Mutations in an antibody Fv modelled against a response regulator transcription factor

The target was a response regulator transcription factor from the Terrabacteria group, possibly a single domain of it.

Target sequence: MAGCRLSPREREVLGLVAEGRTNAEVAALLGISSETVKTHVSRILAKLGVQSRHQAAAWWQRKGPREPDGKEPTAGG

Starting Fv, with heavy and light chains each numbered sequentially: VH: QVQLVQSGAELKKPGSSVKVSCKASGYTSIFFTFNWVKQAPGQGLEWIGRILYYNGITHYNQDFKDKATLTVDKSTNTAYMELSSLRSEDTAVYYCARVRYNGKTDWGQGTLVTVSS VL: DIQMTQSPSTLSASVGDRVTITCKASENILKELSWYQQKPGKAPKLLIYGTSNLYTGVPSRFSGSGSGTDFTLTISSLQPDDFATYYCGQNYDSPYTFGQGTKVEVK

Predicted structure:
């Protein structure tokens, strides 16, 4: 599953997880159950080929919210 | 018990705008959303969008992204929806709703907006 | 967008009847479905969240079941207070969407 693209909902979930939100907080913010959040997290881990939510969060910090190169509004480099 | 109190009915002319308020009380968590729902006369419910209370991020129904603007004022626990360029099909009751985990939802009393020439 | 289809559109019933309303989602929404009751001139009121959980203060004659795409609201013994319009709504994915409504009226 490594290299599979995340769905829009999965990106939304991972973005909140990467902020340090718990499953309960993610559930509250998305108006869904914690069980549904757990399902999304499991699918994200499989798609990214990582073993933990910590690793998924690290992936998000590096690659998740980025626009394509050349579009970064404040990139000094 | 969460209470949501909306601003009063509005009578507006075509082309104008309106800002509906929704004041929430009786909650302790910051992890919830304010949602807005349109109900035209004799019609069903249509979701307009939501705003996350704690960070102000919005998500809109595509049908309303050029019509509605959602904001929140944390200092007063009040959500706002502004409708722009009003037309007769914007005549409806507009509800705010607080949505929490599992989809637990509390509704405001509704605000009638009437657009008439 | 996830389309929610309710049936029937209108249902005539008498006090004491067992009433069943169905809601079908166009895609799998797991159990992220709610039921609302609305009376004329009033705001909607949450009855059931997460398919089958009764909200605070809702009478036990209301129940919900289903999963995936097919969901049911049941009123085991209809009371005078239950004549109203009922909506299902999904909160699984944006945009959040509602069924068209089912009006339960006096036979």
């Amino acid at each position: 599953m490594a290299g599979c693209r995340l769905s829009p909902r999965e990106r939304e979930v991972l973005g909140l997880v990467a902020e340090g939100r718990t499953n309960a907080e993610v559930a509250a913010l998305l108006g869904i159950s914690s069980e549904t959040v757990k399902t999304h997290v499991s699918r994200i881990l499989a798609k990214l080929g990582v073993q933990s939510r910590h690793q998924a969060a690290a992936w998000w910090q590096r690659k998740g919210p980025r626009e394509p190169d050349g579009k970064e509004p404040t990139a000094g480099g | 018990q969460v209470q949501l109190v909306q601003s009063g009915a509005e009578l507006k002319k075509p082309g104008s705008s309106v800002k509906v308020s929704c004041k929430a009380s009786g909650y302790t968590s910051i992890f919830f959303t304010f949602n807005w729902v349109k109900q035209a006369p004799g019609q069903g419910l249509e979701w307009i969008g939501r705003i996350l209370y704690y960070n102000g991020i919005t998500h809109y129904n595509q049908d309303f992204k050029d019509k509605a603007t959602l904001t929140v004022d944390k200092s007063t626990n009040t959500a706002y929806m502004e409708l722009s360029s009003l037309r007769s099909e914007d005549t409806a009751v507009y509800y705010c709703a607080r949505v929490r985990y599992n989809g637990k939802t509390d509704w405001g009393q509704g605000t009638l907006v009437t657009v008439s020439s | 967008d996830i389309q929610m289809t309710q049936s029937p559109s209108t249902l005539s019933a008498s006090v004491g009847d067992r009433v069943t309303i169905t809601c079908k989602a166009s895609e799998n929404i797991l159990k992220e479905l709610s039921w609302y009751q609305q009376k004329p001139g009033k705001a909607p009121k949450l009855l059931i969240y997460g398919t089958s959980n009764l909200y605070t203060g809702v009478p036990s004659r209301f129940s919900g079941s289903g999963s995936g795409t097919d969901f049911t609201l049941t009123i085991s013994s209809l009371q005078p207070d239950d004549f109203a319009t009922y909506y299902c709504g999904q909160n699984y994915d944006s945009p959040y969407t509602f069924g068209q409504g089912t009006k339960v009226e006096v036979k």

All structures were predicted, and every binding outcome was computed from their interfaces rather than measured.

Mutating heavy Thr33 to Val, in CDR-H1, was predicted to be neutral. Thr had only grazed target Leu29, whereas Val packed against it. The added nonpolar contact brought no net gain, and the starting design remained the baseline.

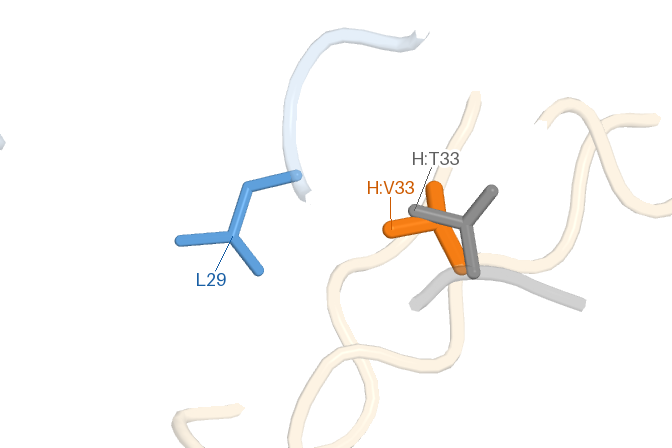
Heavy Thr33 to Val beside target Leu29, with the old side chain gray, the new one orange and the target blue. Here and below, any dashes link polar atoms that lie close in one sampled model; the description keeps to bonds found in a majority of the models.

The neighbouring mutation, heavy Phe32 to Glu, ranked worse. Phe had lightly touched target Ala28 and Leu29, while Glu made no lasting contact. A charge probably suited this nonpolar patch poorly, although the contacts lost were slight.

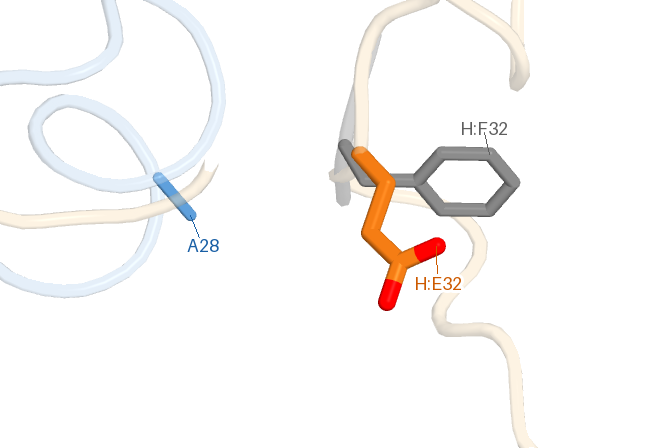
Heavy Phe32 to Glu, with target Ala28.

In CDR-H3, heavy Asn102 to Lys left predicted affinity essentially unchanged. Both residues packed on target Ser33 and hydrogen-bonded to target Ile32, backbone to backbone. Because that bond uses only main-chain atoms, it could survive a change of side chain.

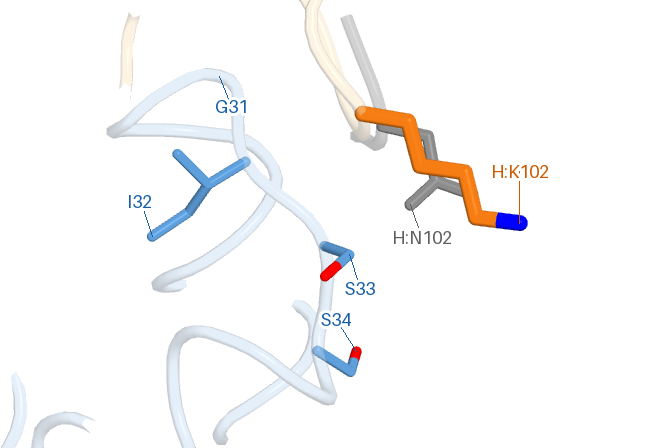
Heavy Asn102 to Lys, with target Gly31, Ile32, Ser33 and Ser34.

Heavy Phe31 to Ala was predicted to be beneficial. The CDR-H1 ring had rested on target Arg21, Glu25 and Leu29, whereas the Ala methyl packed on target Ala28. Elsewhere, heavy Tyr101 gained a hydrogen bond to target Ser34, and light Asp93 lost its salt bridge to target Arg9. Removing bulk may have let the loop sit more comfortably against the helix. This variant became the baseline.

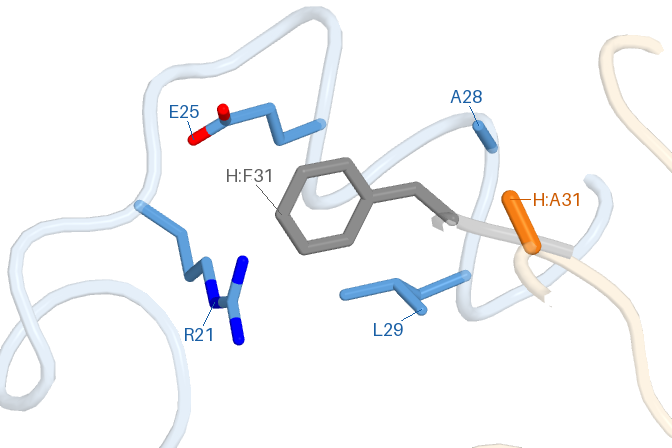
Heavy Phe31 to Ala, with target Arg21, Glu25, Ala28 and Leu29.

Heavy Asn102 to Thr ranked far worse. Asn had made the backbone bond to target Ile32, but the variant could not be placed reliably on the target. Unlike Asn and Lys, Thr branches at its beta carbon, which may have disfavored the loop shape needed for that bond.

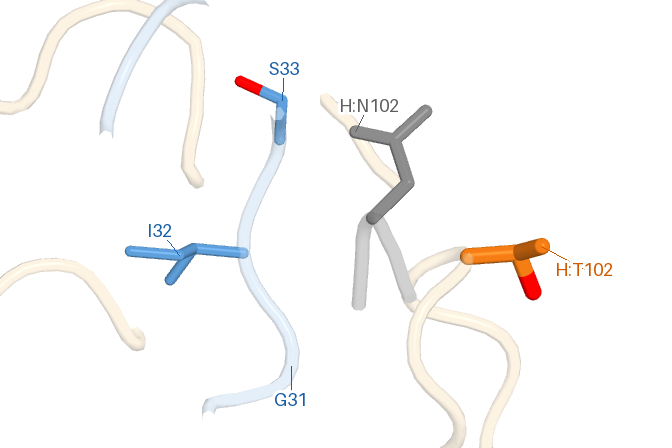
Heavy Asn102 to Thr, overlaid on the baseline pose, with target Gly31, Ile32 and Ser33.

In CDR-H2, heavy Arg50 to Ser had a neutral predicted effect. Arg had formed a salt bridge with target Glu12 while lying near the like charge of target Arg9. Ser engaged neither, so the lost attraction and the relieved repulsion may have roughly cancelled. The baseline kept Arg.

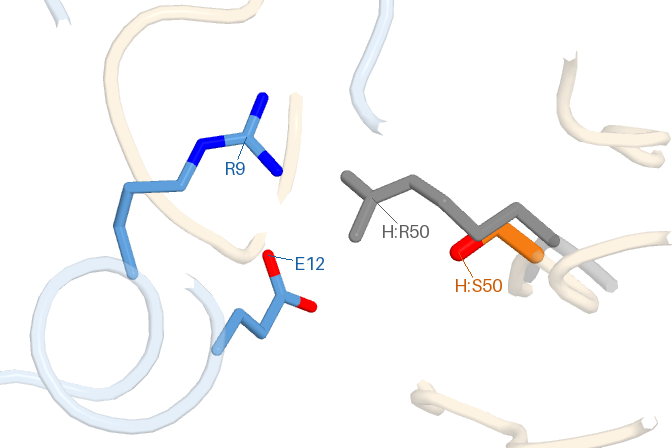
Heavy Arg50 to Ser, with target Arg9 and Glu12.

Heavy Ile30 to Gln also ranked level with the baseline. Both residues only brushed target Leu29, suggesting that this CDR-H1 position was too peripheral for its polarity to matter much.

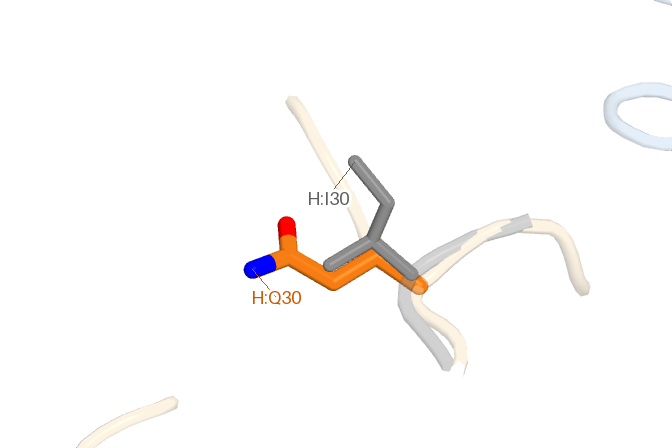
Heavy Ile30 to Gln, with no target residue near enough to draw.

Light Glu32 to Val was predicted to be strongly deleterious. This CDR-L1 Glu had packed on target Ile32 and Thr36 and hydrogen-bonded to the Ser33 backbone and the Ser33 and Thr36 side chains. No dependable binding arrangement emerged with Val. Its short, nonpolar side chain cannot accept hydrogen bonds, so the mutation probably removed a polar anchor.

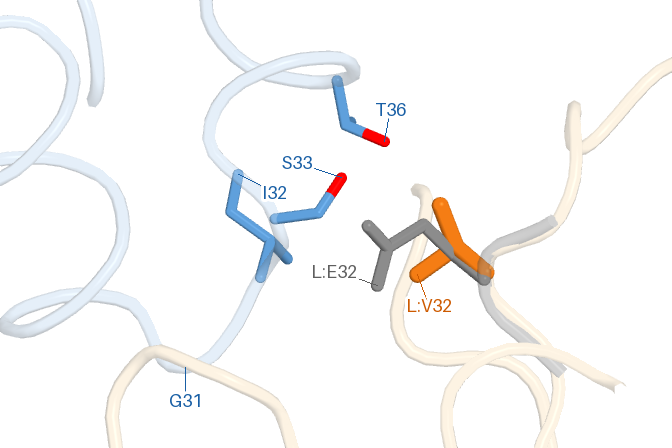
Light Glu32 to Val, overlaid on the baseline pose, with target Gly31, Ile32, Ser33 and Thr36.

With heavy Asn102 to Tyr, predicted affinity decreased. Tyr kept the backbone bond to target Ile32 and added packing on Ser33, but the hydrogen bond from heavy Tyr101 to target Ser34 disappeared. A rigid ring may have fitted less easily than Asn or flexible Lys, though the local contacts did not explain the decline.

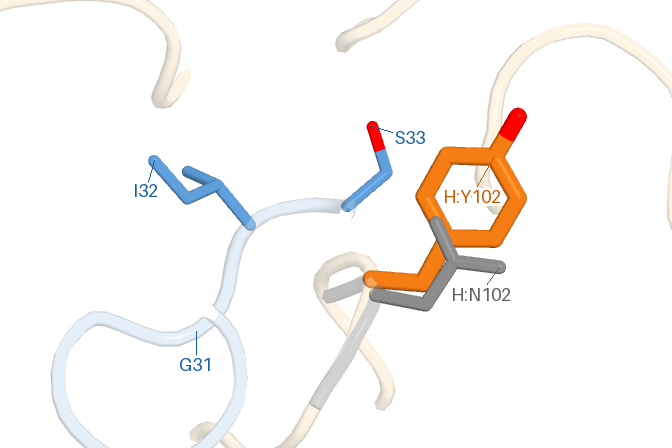
Heavy Asn102 to Tyr, with target Gly31, Ile32 and Ser33.

The heavy Tyr54 to Ala variant was predicted to bind worse. In CDR-H2, Tyr had packed on target Leu16, Arg21 and Leu29 and hydrogen-bonded to Glu19. Ala retained only a marginal contact with Leu29. This site appeared to reward a large ring with a polar tip, although the variant did not separate the roles of the two.

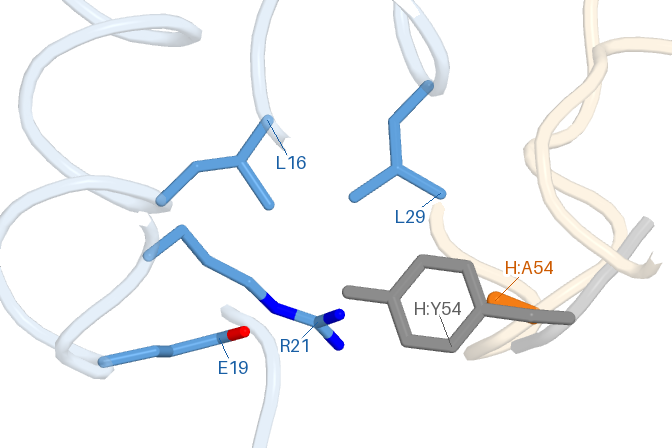
Heavy Tyr54 to Ala, with target Leu16, Glu19, Arg21 and Leu29.

In CDR-L3, light Tyr92 to Ile ranked worse. Ile preserved the backbone hydrogen bond to target Arg9 and the packing on Thr36, but lost both the packing and the backbone bond that Tyr had made with target His40. The flat ring probably covered this helix face better than a shorter, branched side chain.

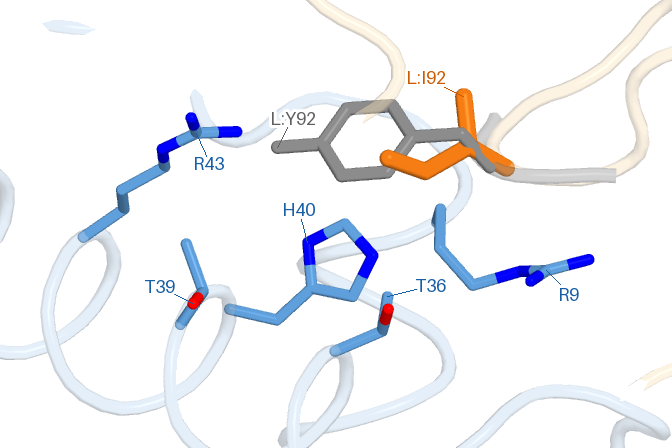
Light Tyr92 to Ile, with target Arg9, Thr36, Thr39, His40 and Arg43.

Predicted affinity decreased with heavy Ala31 to Lys. The longer side chain kept the contact with target Ala28 and added one with Leu29, so touching more of the target was not sufficient. Both Lys and Phe ranked below Ala, consistent with a preference for a small residue.

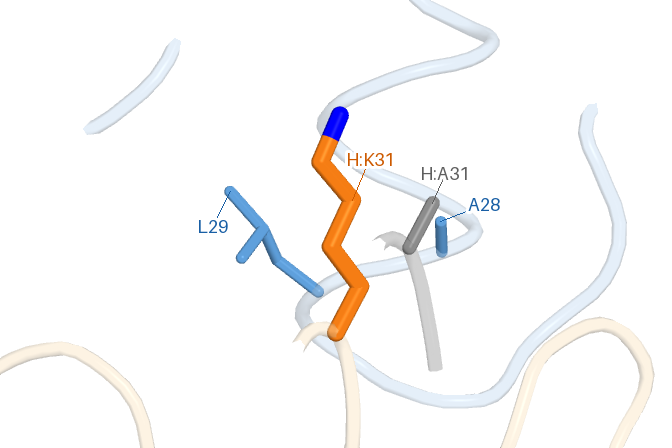
Heavy Ala31 to Lys, with target Ala28 and Leu29.

Light Asp93 to Ile was predicted to bind far worse. The CDR-L3 Asp had packed on target Arg9 and hydrogen-bonded to its backbone, whereas the variant gave no trustworthy model of the complex. Ile lacks a side-chain acceptor and presumably could not replace that bond.

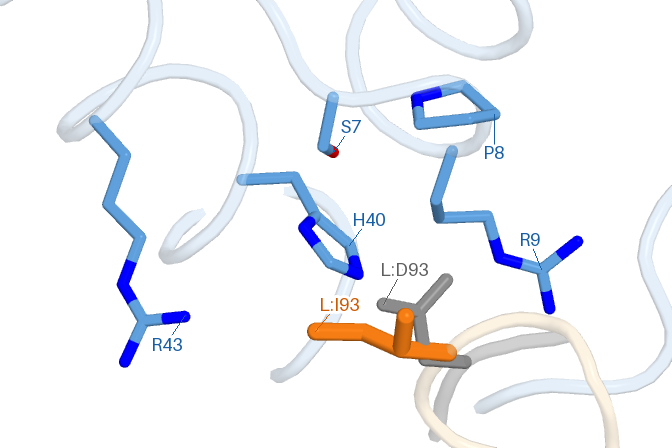
Light Asp93 to Ile, with target Ser7, Pro8, Arg9, His40 and Arg43.

At the next position, light Ser94 to Leu increased predicted affinity. Ser had hydrogen-bonded to target Glu12, while Leu packed on both Pro8 and Glu12. Light Tyr96 also gained packing and a hydrogen bond with target Arg9, as light Asn91 lost a bond to it. Covering the nonpolar proline ring plausibly outweighed the lost Ser bond. Light Leu94 joined heavy Ala31 in the baseline.

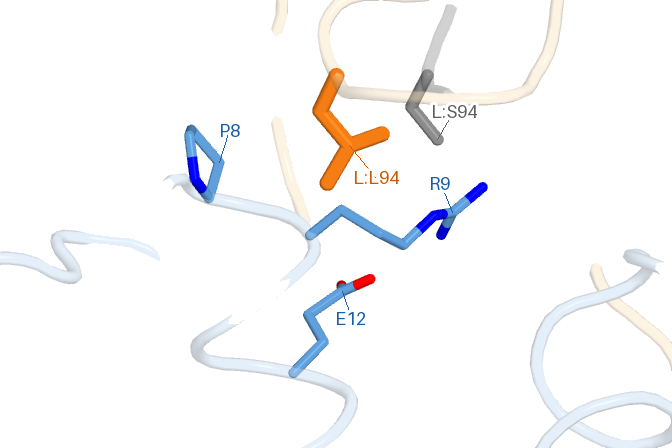
Light Ser94 to Leu, with target Pro8, Arg9 and Glu12.

Heavy Arg50 to Lys ranked better and was carried forward. Lys kept the salt bridge to target Glu12 and still lay near target Arg9, while heavy His59 regained packing on Glu12. These similar contacts did not clearly account for the gain. The smaller charged group may have fitted more easily beside Arg9 while preserving the attraction that Ser had given up.

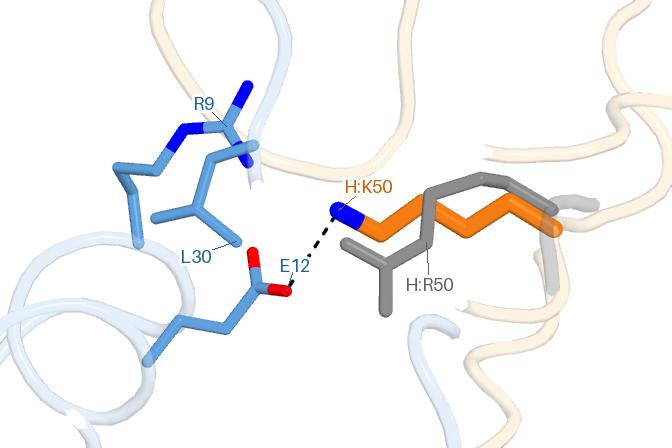
Heavy Arg50 to Lys, with target Arg9, Glu12 and Leu30.

Light Asp93 to Asn was predicted to be neutral. Asn lost a hydrogen bond that Asp now made to target Ser7, but still packed on Arg9 and bonded to its backbone. A small polar acceptor therefore seemed to matter more than the negative charge. The baseline retained Asp.

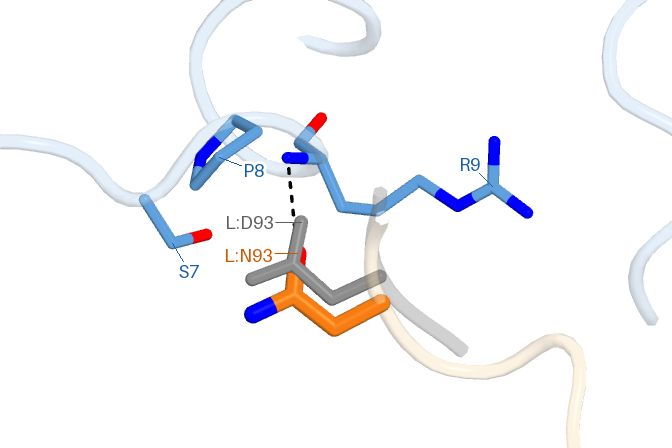
Light Asp93 to Asn, with target Ser7, Pro8 and Arg9.

Heavy Tyr101 to Arg made little difference to the ranking and was not retained. The CDR-H3 Tyr had packed on target Ala27 and Ala28, and Arg kept only the Ala28 contact. Its aliphatic stem may have stood in adequately for the ring.

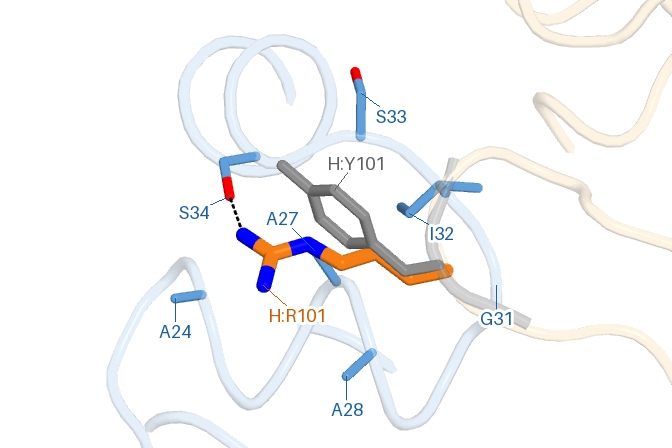
Heavy Tyr101 to Arg, with target Ala24, Ala27, Ala28, Gly31, Ile32, Ser33 and Ser34.

Light Asp93 to Ile, repeated on the baseline that now carried light Leu94 and heavy Lys50, was predicted to be deleterious. Ile lost the hydrogen bonds to target Ser7 and the Arg9 backbone, and only skimmed Arg9 and His40. The penalty was smaller than before, perhaps because the rest of the interface held the Fv in place better.

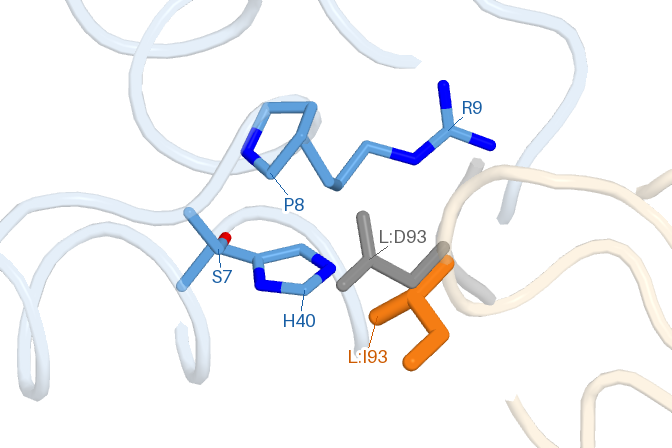
Light Asp93 to Ile, with target Ser7, Pro8, Arg9 and His40.

The best design combined heavy Phe31 to Ala, heavy Arg50 to Lys and light Ser94 to Leu. It ranked far better than the starting design, and its interface was predicted with confidence.

Final sequence: VH: QVQLVQSGAELKKPGSSVKVSCKASGYTSIAFTFNWVKQAPGQGLEWIGKILYYNGITHYNQDFKDKATLTVDKSTNTAYMELSSLRSEDTAVYYCARVRYNGKTDWGQGTLVTVSS VL: DIQMTQSPSTLSASVGDRVTITCKASENILKELSWYQQKPGKAPKLLIYGTSNLYTGVPSRFSGSGSGTDFTLTISSLQPDDFATYYCGQNYDLPYTFGQGTKVEVK

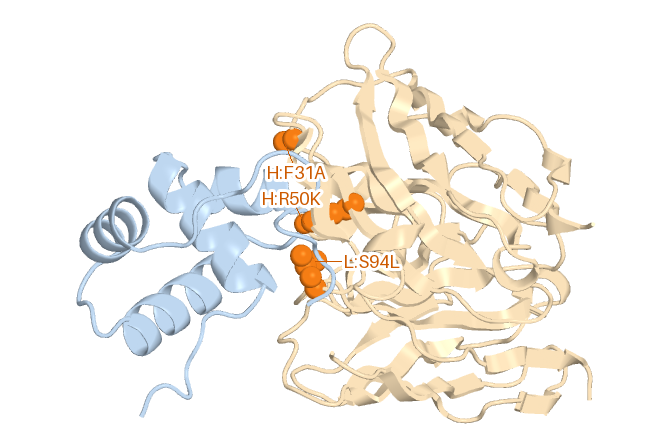
The final complex, with the target pale blue, the binder pale orange and the mutated side chains as orange spheres.

Overall, the predictions favored a binder that combined polar anchors with well-fitted packing. Around target Gly31 to Thr36, they favored hydrogen bonding from light Glu32, alongside backbone bonds from heavy Asn102 and Gly103. Around target Ser7 to Glu12, they favored a small polar acceptor (Asp or Asn) at light 93, nonpolar Leu at light 94 against Pro8, and Lys at heavy 50 paired with Glu12. Tyr was preferred at heavy 54, spanning target Leu16, Glu19 and Leu29, and at light 92, covering target Thr36 and His40. Heavy 31 did best with a small side chain against target Ala28.

Heavy 30, 33 and 101 tolerated the substitutions tried. The predictions disfavored branched nonpolar residues at light 32, 92 and 93, bulk at heavy 31, Glu at heavy 32, truncation of heavy Tyr54, and Tyr or especially Thr at heavy 102.